Researcher: What surface does the binder cover on this target, the adenylyltransferase AadA C-terminal domain-containing protein from Paenibacillus algorifonticola?

Modeller: Mainly a helical face with hydrophobic and polar side chains, plus the adjoining loop. The structures and binding outcomes here are all computed estimates, and none has been measured.

Researcher: The target sequence is: MKSILYDVQHASTDIIETPMYISLNLCRVLFYLREGAVSSKKEGGDWGMQALPSEYRPIIQHCLNEYSGSEDSTALNREKLTDFADYMLSEINKINRIAMD

The starting minibinder, our first baseline, is: GMSLAEANEILYEAKQEIKRELREGKITKGEAAEKLVEEAKKKGVKDRAIIINLALGVVDDDDLSPEEREEIRRVLKEAEQ

Co-folded model of the target and the binder:
Amino acid sequence: MKSILYDVQHASTDIIETPMYISLNLCRVLFYLREGAVSSKKEGGDWGMQALPSEYRPIIQHCLNEYSGSEDSTALNREKLTDFADYMLSEINKINRIAMD
Amino acid sequence: GMSLAEANEILYEAKQEIKRELREGKITKGEAAEKLVEEAKKKGVKDRAIIINLALGVVDDDDLSPEEREEIRRVLKEAEQ
């Protein structure tokens, strides 16, 4: 029942369950908000690899590998996935708040 | 305001219908994005970042042409108003 509240905590939970889809879509959203680009999931992830703090590169790369069909047997650390989602939502909200002001 | 999770839940059936129309070739990717934006606003979603996330998520984006990108961009820009 509590999946209906999508906040920082629930986004973090969702990224653990479907990390590839959620993570790449967050990259696409931020890419659009910062630069006006309408991107594919691959392009959004590639942008994230270049534009986001380097500490998130392993997460983004894992998602890109899954998206491309390359098997990556390494399990992602849940805490790192949660940290990534929190970072992305914070950055998205900063832009959203500025634009509304 | 409404969270992304709440928005995804209330829009779930609309998203599935729009995705089906897109797969069947009845609408373009830009039209799919536009329909989702309209449904989201109709159902009370006001946060522009949530609307943008939903609209991008409904489009199967592996083979976006430059024309499709421009159409979708125009839809997203209008949704920000």

Substitutions are in the binder, and the residues they contact are the target's. The first variant changes aspartate 62 to tyrosine, leucine 64 to glutamate and glutamate 80 to aspartate. Asp62 hydrogen-bonds to Tyr67, Leu64 grazes Ser39 and Ser40, and Glu80 hydrogen-bonds to Tyr32. What happens?

Modeller: Predicted affinity is much lower. Positions 62 and 64 make no lasting contact, and Asp80, probably too short, only brushes Tyr32. The binder's Asp61 also loses its salt bridge to Arg28.

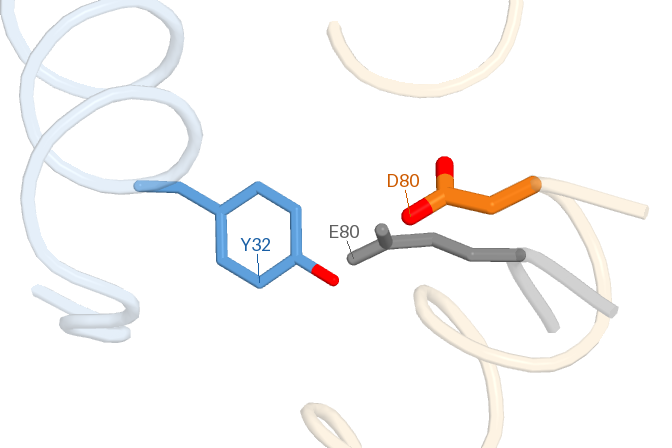
Glutamate 80 to aspartate beside the target's Tyr32, with the old side chain gray, the new one orange and target residues blue. Each close-up shows one of several predicted models, with close polar atoms joined by dashes; the description keeps to bonds found in a majority of the models.

Researcher: What about leucine 4 to phenylalanine, leucine 36 to isoleucine and aspartate 62 to arginine? Leu4 rests on Tyr6, Leu36 has no regular partner, and Asp62 bonds to Tyr67.

Modeller: The modelled interaction gets stronger, making this the baseline. Phe4 lies against Leu26 and Leu89, Arg62 against Tyr67, and Ile36 stays out of contact. Burying the ring among leucines may help, though no substitution is isolated.

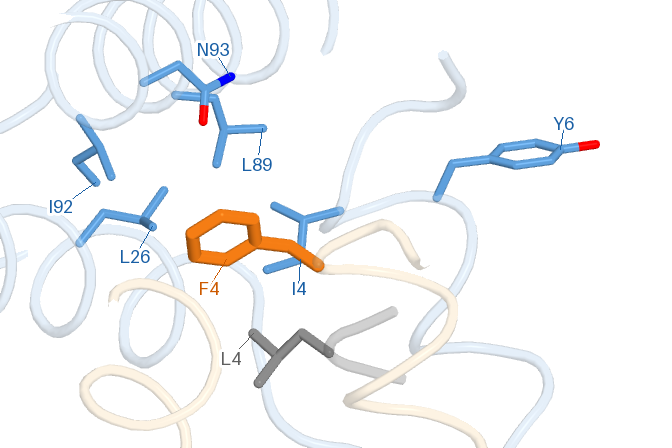
Leucine 4 to phenylalanine, with the target's Tyr6, Leu26 and Leu89.

Researcher: Take phenylalanine 4 to valine, leucine 56 to methionine and arginine 69 to methionine. Phe4 meets those leucines. Leu56 covers Arg28 and Val29, with a backbone hydrogen bond to Arg28. Arg69 bonds to Val38's backbone and pairs with Glu43.

Modeller: The calculation strongly disfavors it, and the binder docks differently. Val4 meets Asp7, Met56 skims the surface, and Met69 lies along Val38, Ser39 and Ser40. Methionine cannot reproduce arginine's polar bonds, which likely contributes.

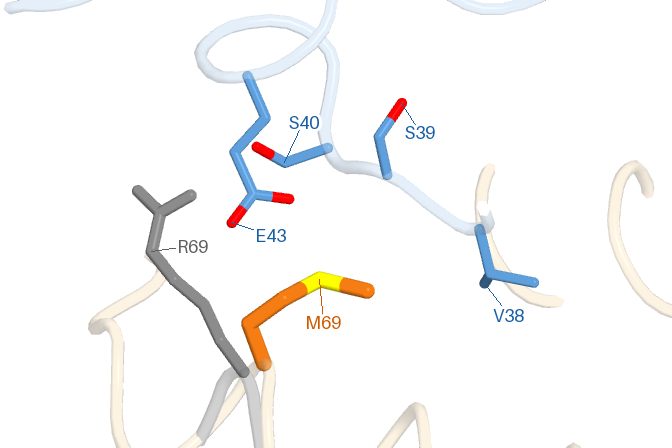
Arginine 69 to methionine near the target's Val38 and Glu43, with the old binder laid onto the new pose.

Researcher: And tyrosine 12 to phenylalanine, leucine 56 to tyrosine and glutamate 80 to tryptophan? Tyr12 touches Ser12 and bonds to Ile15's backbone, Leu56 covers Arg28 and Val29, and Glu80 bonds to Tyr32.

Modeller: This is predicted to weaken binding greatly. The binder cannot be placed reliably, so crowding by the larger rings is only a guess.

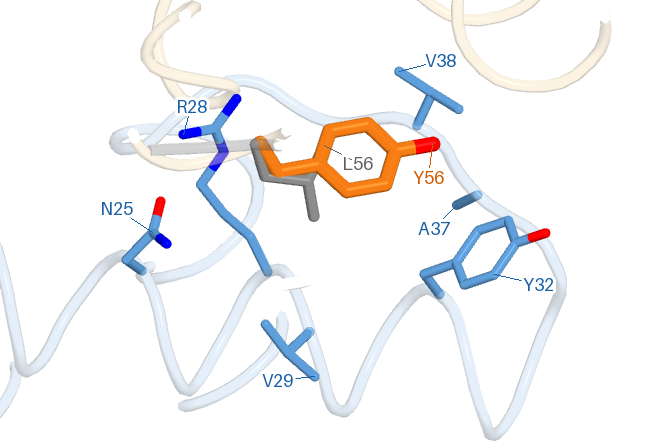
Leucine 56 to tyrosine, laid onto the earlier pose, near the target's Arg28, Val29 and Tyr32.

Researcher: Suppose we change tyrosine 12 to aspartate, arginine 48 to glutamate and leucine 56 to isoleucine. Arg48 hydrogen-bonds to Asn96, and the others sit as just described.

Modeller: Predicted affinity drops sharply, and the binder moves. Asp12 disengages, Glu48 scarcely reaches Leu33 and Asn96, and Ile56 touches Arg28 without the backbone bond. Losing anchors at separate sites probably unsettles the fit.

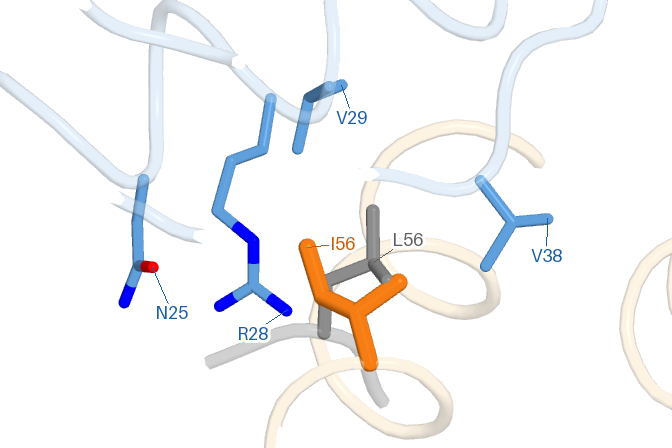
Leucine 56 to isoleucine, with the target's Arg28, Val29 and Val38.

Researcher: How about lysine 15 to leucine, aspartate 47 to threonine and leucine 56 to methionine? Lys15 pairs with Glu17, Asp47 bonds to Asn96, and Leu56 covers Arg28 and Val29.

Modeller: The set is predicted to be very harmful. Leu15 loses the salt bridge, Thr47 merely rests on Asn96, and Met56 meets Tyr32. The displaced binder's Asn53 loses its bonds to Asn25, suggesting that its third helix sits less well.

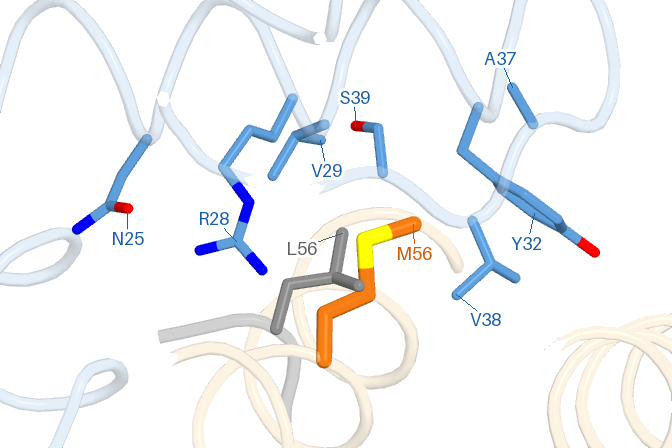
Leucine 56 to methionine, with the target's Arg28, Val29 and Tyr32.

Researcher: Consider arginine 62 to proline, leucine 64 to phenylalanine and isoleucine 72 to threonine. Arg62 lies against Tyr67, Leu64 grazes Ser39 and Ser40, and Ile72 touches Val38.

Modeller: The modelled interaction gets weaker. Phe64 reaches Val38 and Ser39, and Thr72 keeps Val38, but Pro62 hardly meets Tyr67. The binder slides, and its Asp61 loses Arg28, Ser40 and the bond to Lys41's backbone, perhaps because proline reshapes the loop.

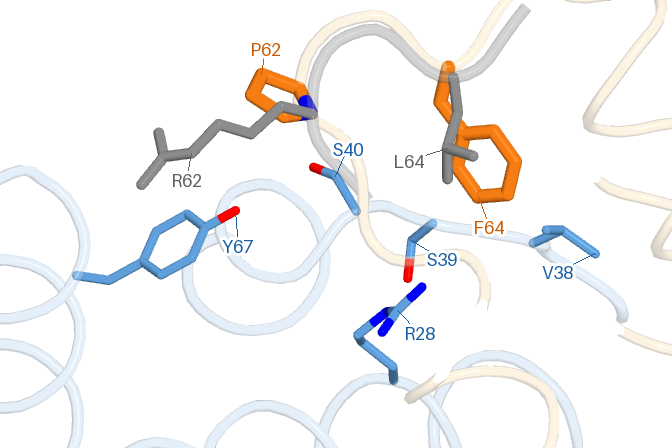
Leucine 64 to phenylalanine and arginine 62 to proline, with the target's Val38, Ser39 and Tyr67.

Researcher: What of alanine 5 to methionine, asparagine 8 to glutamate and glycine 57 to asparagine? Ala5 touches Asp7, Asn8 has no regular partner, and Gly57 just brushes Asn25 and Arg28.

Modeller: These are predicted to strengthen binding, and they enter the baseline. The binder resettles with Met5 against Asp14, Tyr21 and Ile22. Glu8 hydrogen-bonds to Tyr21, and Asn57 to Asn25, Arg28 and Lys41. The longer side chains seem to reach underused surface, with the amide suiting its polar surroundings. I cannot divide the credit.

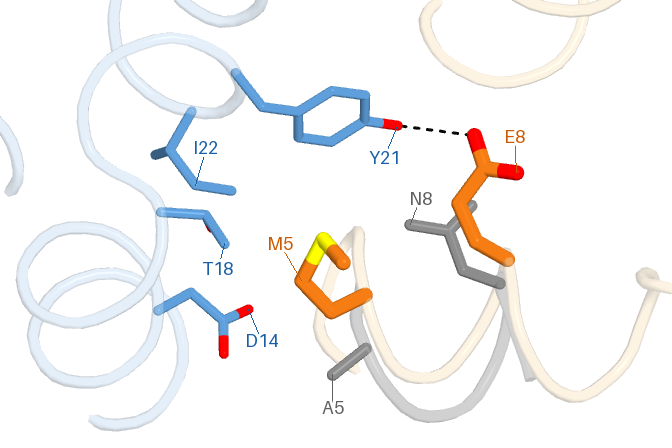
Alanine 5 to methionine and asparagine 8 to glutamate near the target's Asp14, Tyr21 and Ile22, with the old binder laid onto the new pose.

Researcher: Now lysine 46 to arginine, leucine 56 to isoleucine and leucine 64 to phenylalanine? Lys46 makes no lasting contact, Leu56 now bridges Arg28 and Val38, and Leu64 skims Val38.

Modeller: Predicted affinity is lower. Arg46 remains unengaged and Phe64 meets Val38 and Ser39. Ile56 keeps Arg28 and the backbone bond but loses Val38, so branching nearer the backbone may fit less well.

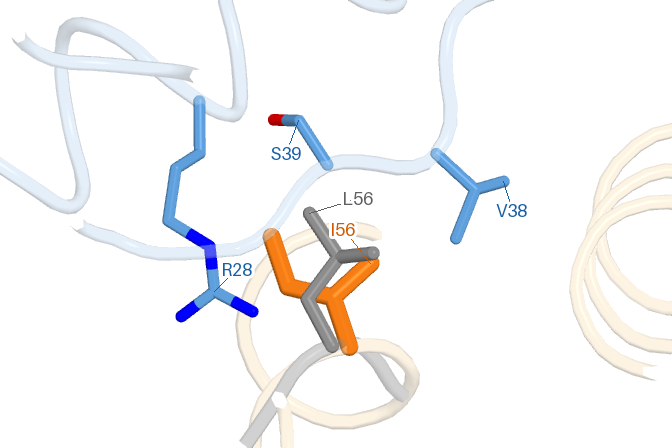
Leucine 56 to isoleucine, with the target's Arg28, Val38 and Ser39.

Researcher: How do glutamate 6 to phenylalanine, valine 37 to isoleucine and glutamate 80 to leucine fare? Glu6 grazes His10, Val37 has no regular partner, and Glu80 now only brushes Tyr32.

Modeller: The calculation favors them, so this becomes the baseline. Phe6 and Ile37 hold no target residue, and Leu80 still only brushes Tyr32. The contacts do not explain the gain.

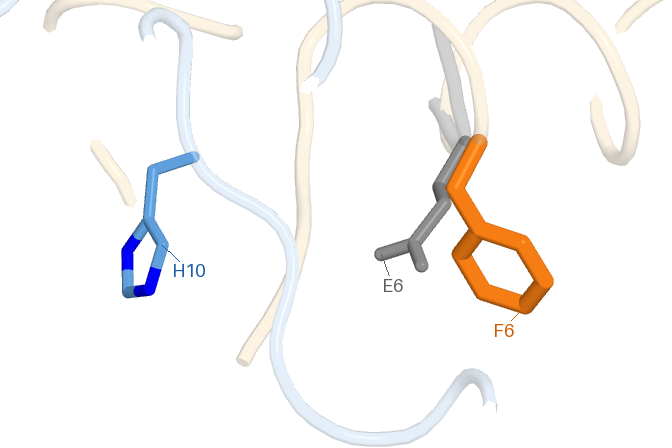
Glutamate 6 to phenylalanine, with the target's His10.

Researcher: Take leucine 56 to valine, asparagine 57 to serine and arginine 73 to phenylalanine. Leu56 bridges Arg28 and Val38, Asn57 bonds to Asn25, Arg28 and Lys41, and Arg73 bonds to Gly36's backbone.

Modeller: The modelled interaction gets far weaker. Val56 loses Val38, Ser57 only skims Arg28, and Phe73 trades its hydrogen bond for contact with Tyr32 and Gly36. The binder's Asp61 also loses its Lys41 salt bridge. Serine is probably too short to maintain this polar network.

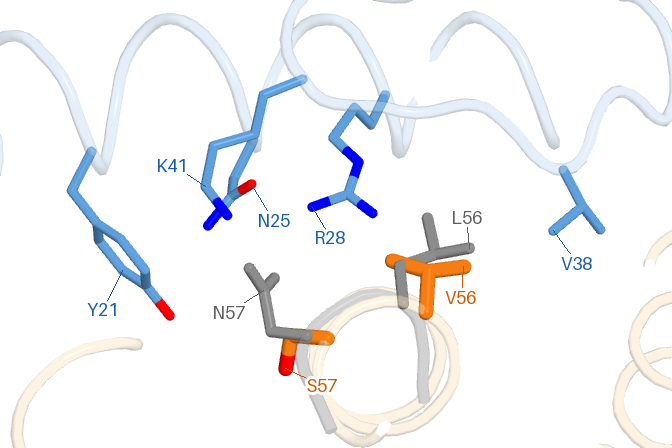
Leucine 56 to valine and asparagine 57 to serine, with the target's Asn25, Arg28, Val38 and Lys41.

Researcher: And asparagine 57 to threonine, leucine 76 to arginine and leucine 80 to methionine? Asn57 holds that network, Leu76 rests on Tyr32, and Leu80 grazes it.

Modeller: They are heavily disfavored by the calculation, and no dependable placement emerges. Losing the amide, or putting charge into a hydrophobic contact, could be responsible.

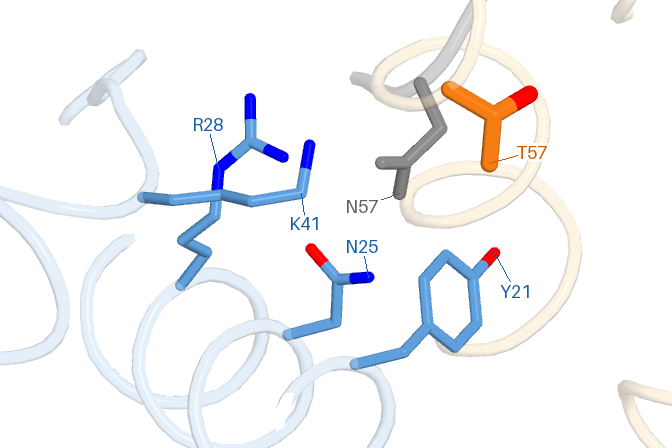
Asparagine 57 to threonine, laid onto the earlier pose, near the target's Asn25, Arg28 and Lys41.

Researcher: What about arginine 48 to isoleucine, leucine 56 to alanine and leucine 76 to valine? Arg48 bonds to Asn96, Leu56 bridges Arg28 and Val38, and Leu76 rests on Tyr32.

Modeller: Predicted affinity falls steeply, and the binder's position is uncertain. Each replacement is smaller, so they may leave gaps across the interface.

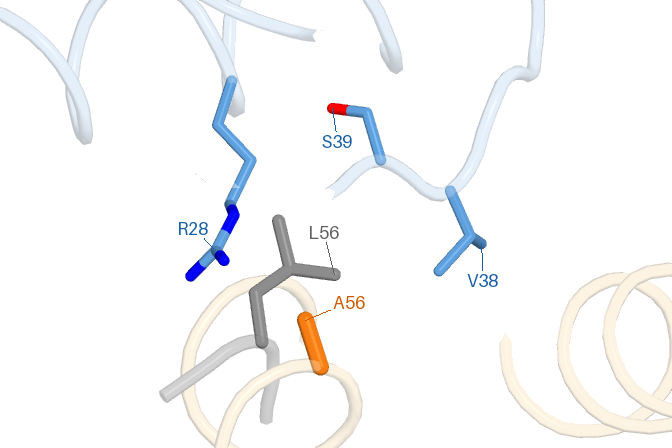
Leucine 56 to alanine, with the target's Arg28, Val38 and Ser39.

Researcher: Consider phenylalanine 4 to tyrosine, glutamate 8 to valine and arginine 62 to glutamine. Phe4 sits against Ile22 and Leu26, its backbone bonded to Asp14. Glu8 bonds to Tyr21, and Arg62 to Tyr67.

Modeller: This is predicted to weaken binding substantially. The binder shifts, Tyr4 only grazes Ala11, and Val8 and Gln62 disengage. Its Met5 also loses Asp14 and Tyr21. A hydroxyl may be unwelcome in the hydrophobic patch, and valine cannot supply glutamate's bond.

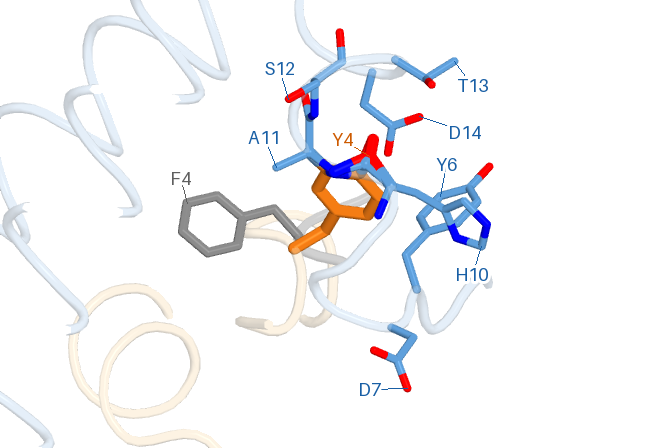
Phenylalanine 4 to tyrosine, with the target's Tyr6, Ala11 and Asp14.

Researcher: Suppose we change arginine 48 to glutamate, lysine 77 to arginine and leucine 80 to glutamate. Arg48 bonds to Asn96, while Lys77 and Leu80 skim Tyr32.

Modeller: Together they are predicted to be very harmful. Arg77 still skims Tyr32 and Glu80 hydrogen-bonds to it, but Glu48 touches Asn96 without bonding. Farther away, the binder's Phe4 loses Ile22 and its Asn53 loses Asn25. Those losses may outweigh the new bond.

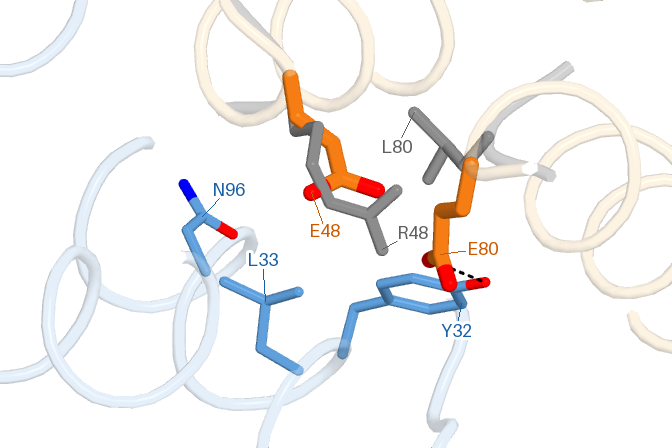
Arginine 48 to glutamate and leucine 80 to glutamate, with the target's Tyr32, Leu33 and Asn96.

Researcher: How about phenylalanine 4 to leucine, alanine 49 to proline and isoleucine 52 to valine? Phe4 meets Ile22 and Leu26, Ala49 brushes Val29, Ile92 and Asn96, and Ile52 covers Val29, Tyr32 and Leu33.

Modeller: The calculation disfavors this variant. Pro49 settles against Ile92 and Asn96, but Leu4 scarcely reaches Leu26 and Val52 loses Leu33. The smaller side chains likely fill these hydrophobic patches less completely.

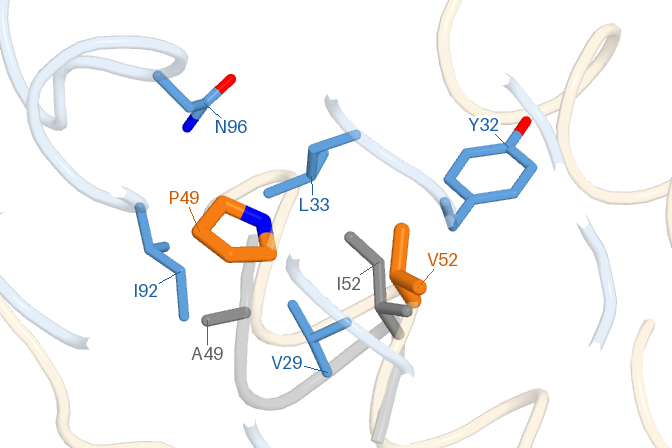
Isoleucine 52 to valine and alanine 49 to proline, with the target's Val29, Tyr32, Leu33, Ile92 and Asn96.

Researcher: And glycine 1 to serine, arginine 48 to leucine and aspartate 61 to serine? Gly1 grazes Asp7, Val8 and Gln9, and Arg48 bonds to Asn96. Asp61 touches Ser40, pairs with Lys41, and bonds to that lysine's backbone and Tyr67.

Modeller: The modelled interaction gets weaker. Ser1 remains peripheral, Leu48 touches Asn96 without bonding, and Ser61 only brushes Ser40. The binder's Asn57 also loses Asn25. Removing the negative charge beside Lys41 plausibly contributes.

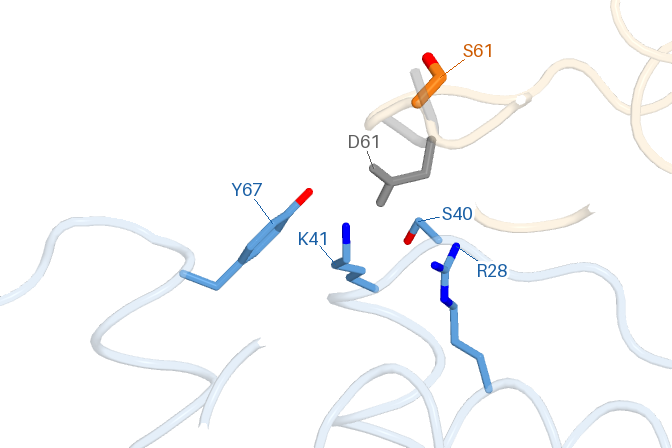
Aspartate 61 to serine, with the target's Ser40, Lys41 and Tyr67.

Researcher: Which design is best overall?

Modeller: The baseline carrying Phe4, Met5, Phe6, Glu8, Ile36, Ile37, Asn57, Arg62 and Leu80. Its interface is confidently modelled, and its predicted affinity is far higher than the starting design's.

Its sequence is: GMSFMFAEEILYEAKQEIKRELREGKITKGEAAEKIIEEAKKKGVKDRAIIINLALNVVDDRDLSPEEREEIRRVLKEALQ

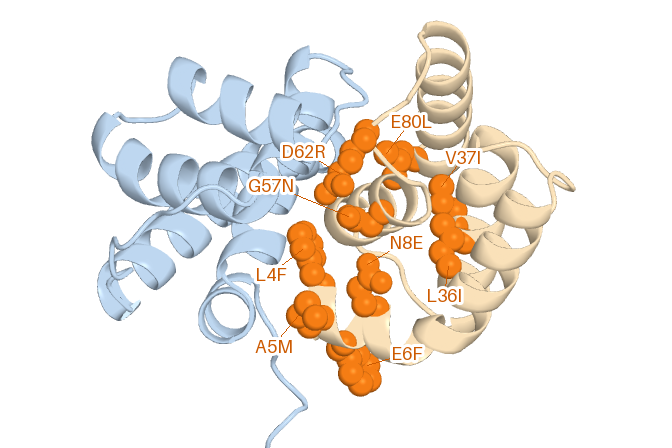
The final complex, with the target pale blue, the binder pale orange and side chains that differ from the start as orange spheres.

Researcher: What does this target want from a binder?

Modeller: The predictions favor well-fitted hydrophobic side chains: the binder's Phe4 and Met5 around the target's Ile22, Ile52 and Leu76 against Tyr32, Leu56 between Arg28 and Val38, and Ile72 on Val38.

They also favor polar side chains that reach their partners. The binder's Glu8 and Asn53 bond to Tyr21, Asn57 to Asn25, Arg28 and Lys41, and Asp61 to Lys41 and Tyr67. Its arginines at 48, 62, 69 and 73 engage Asn96, Tyr67, Glu43 and Gly36's backbone, respectively.

They disfavor variants that replace the binder's Phe4, Arg48 or Leu56, swap Asn57 for a small hydroxyl side chain, or remove the charge at 61 or 69. Because substitutions come in groups, each single-position preference remains an inference.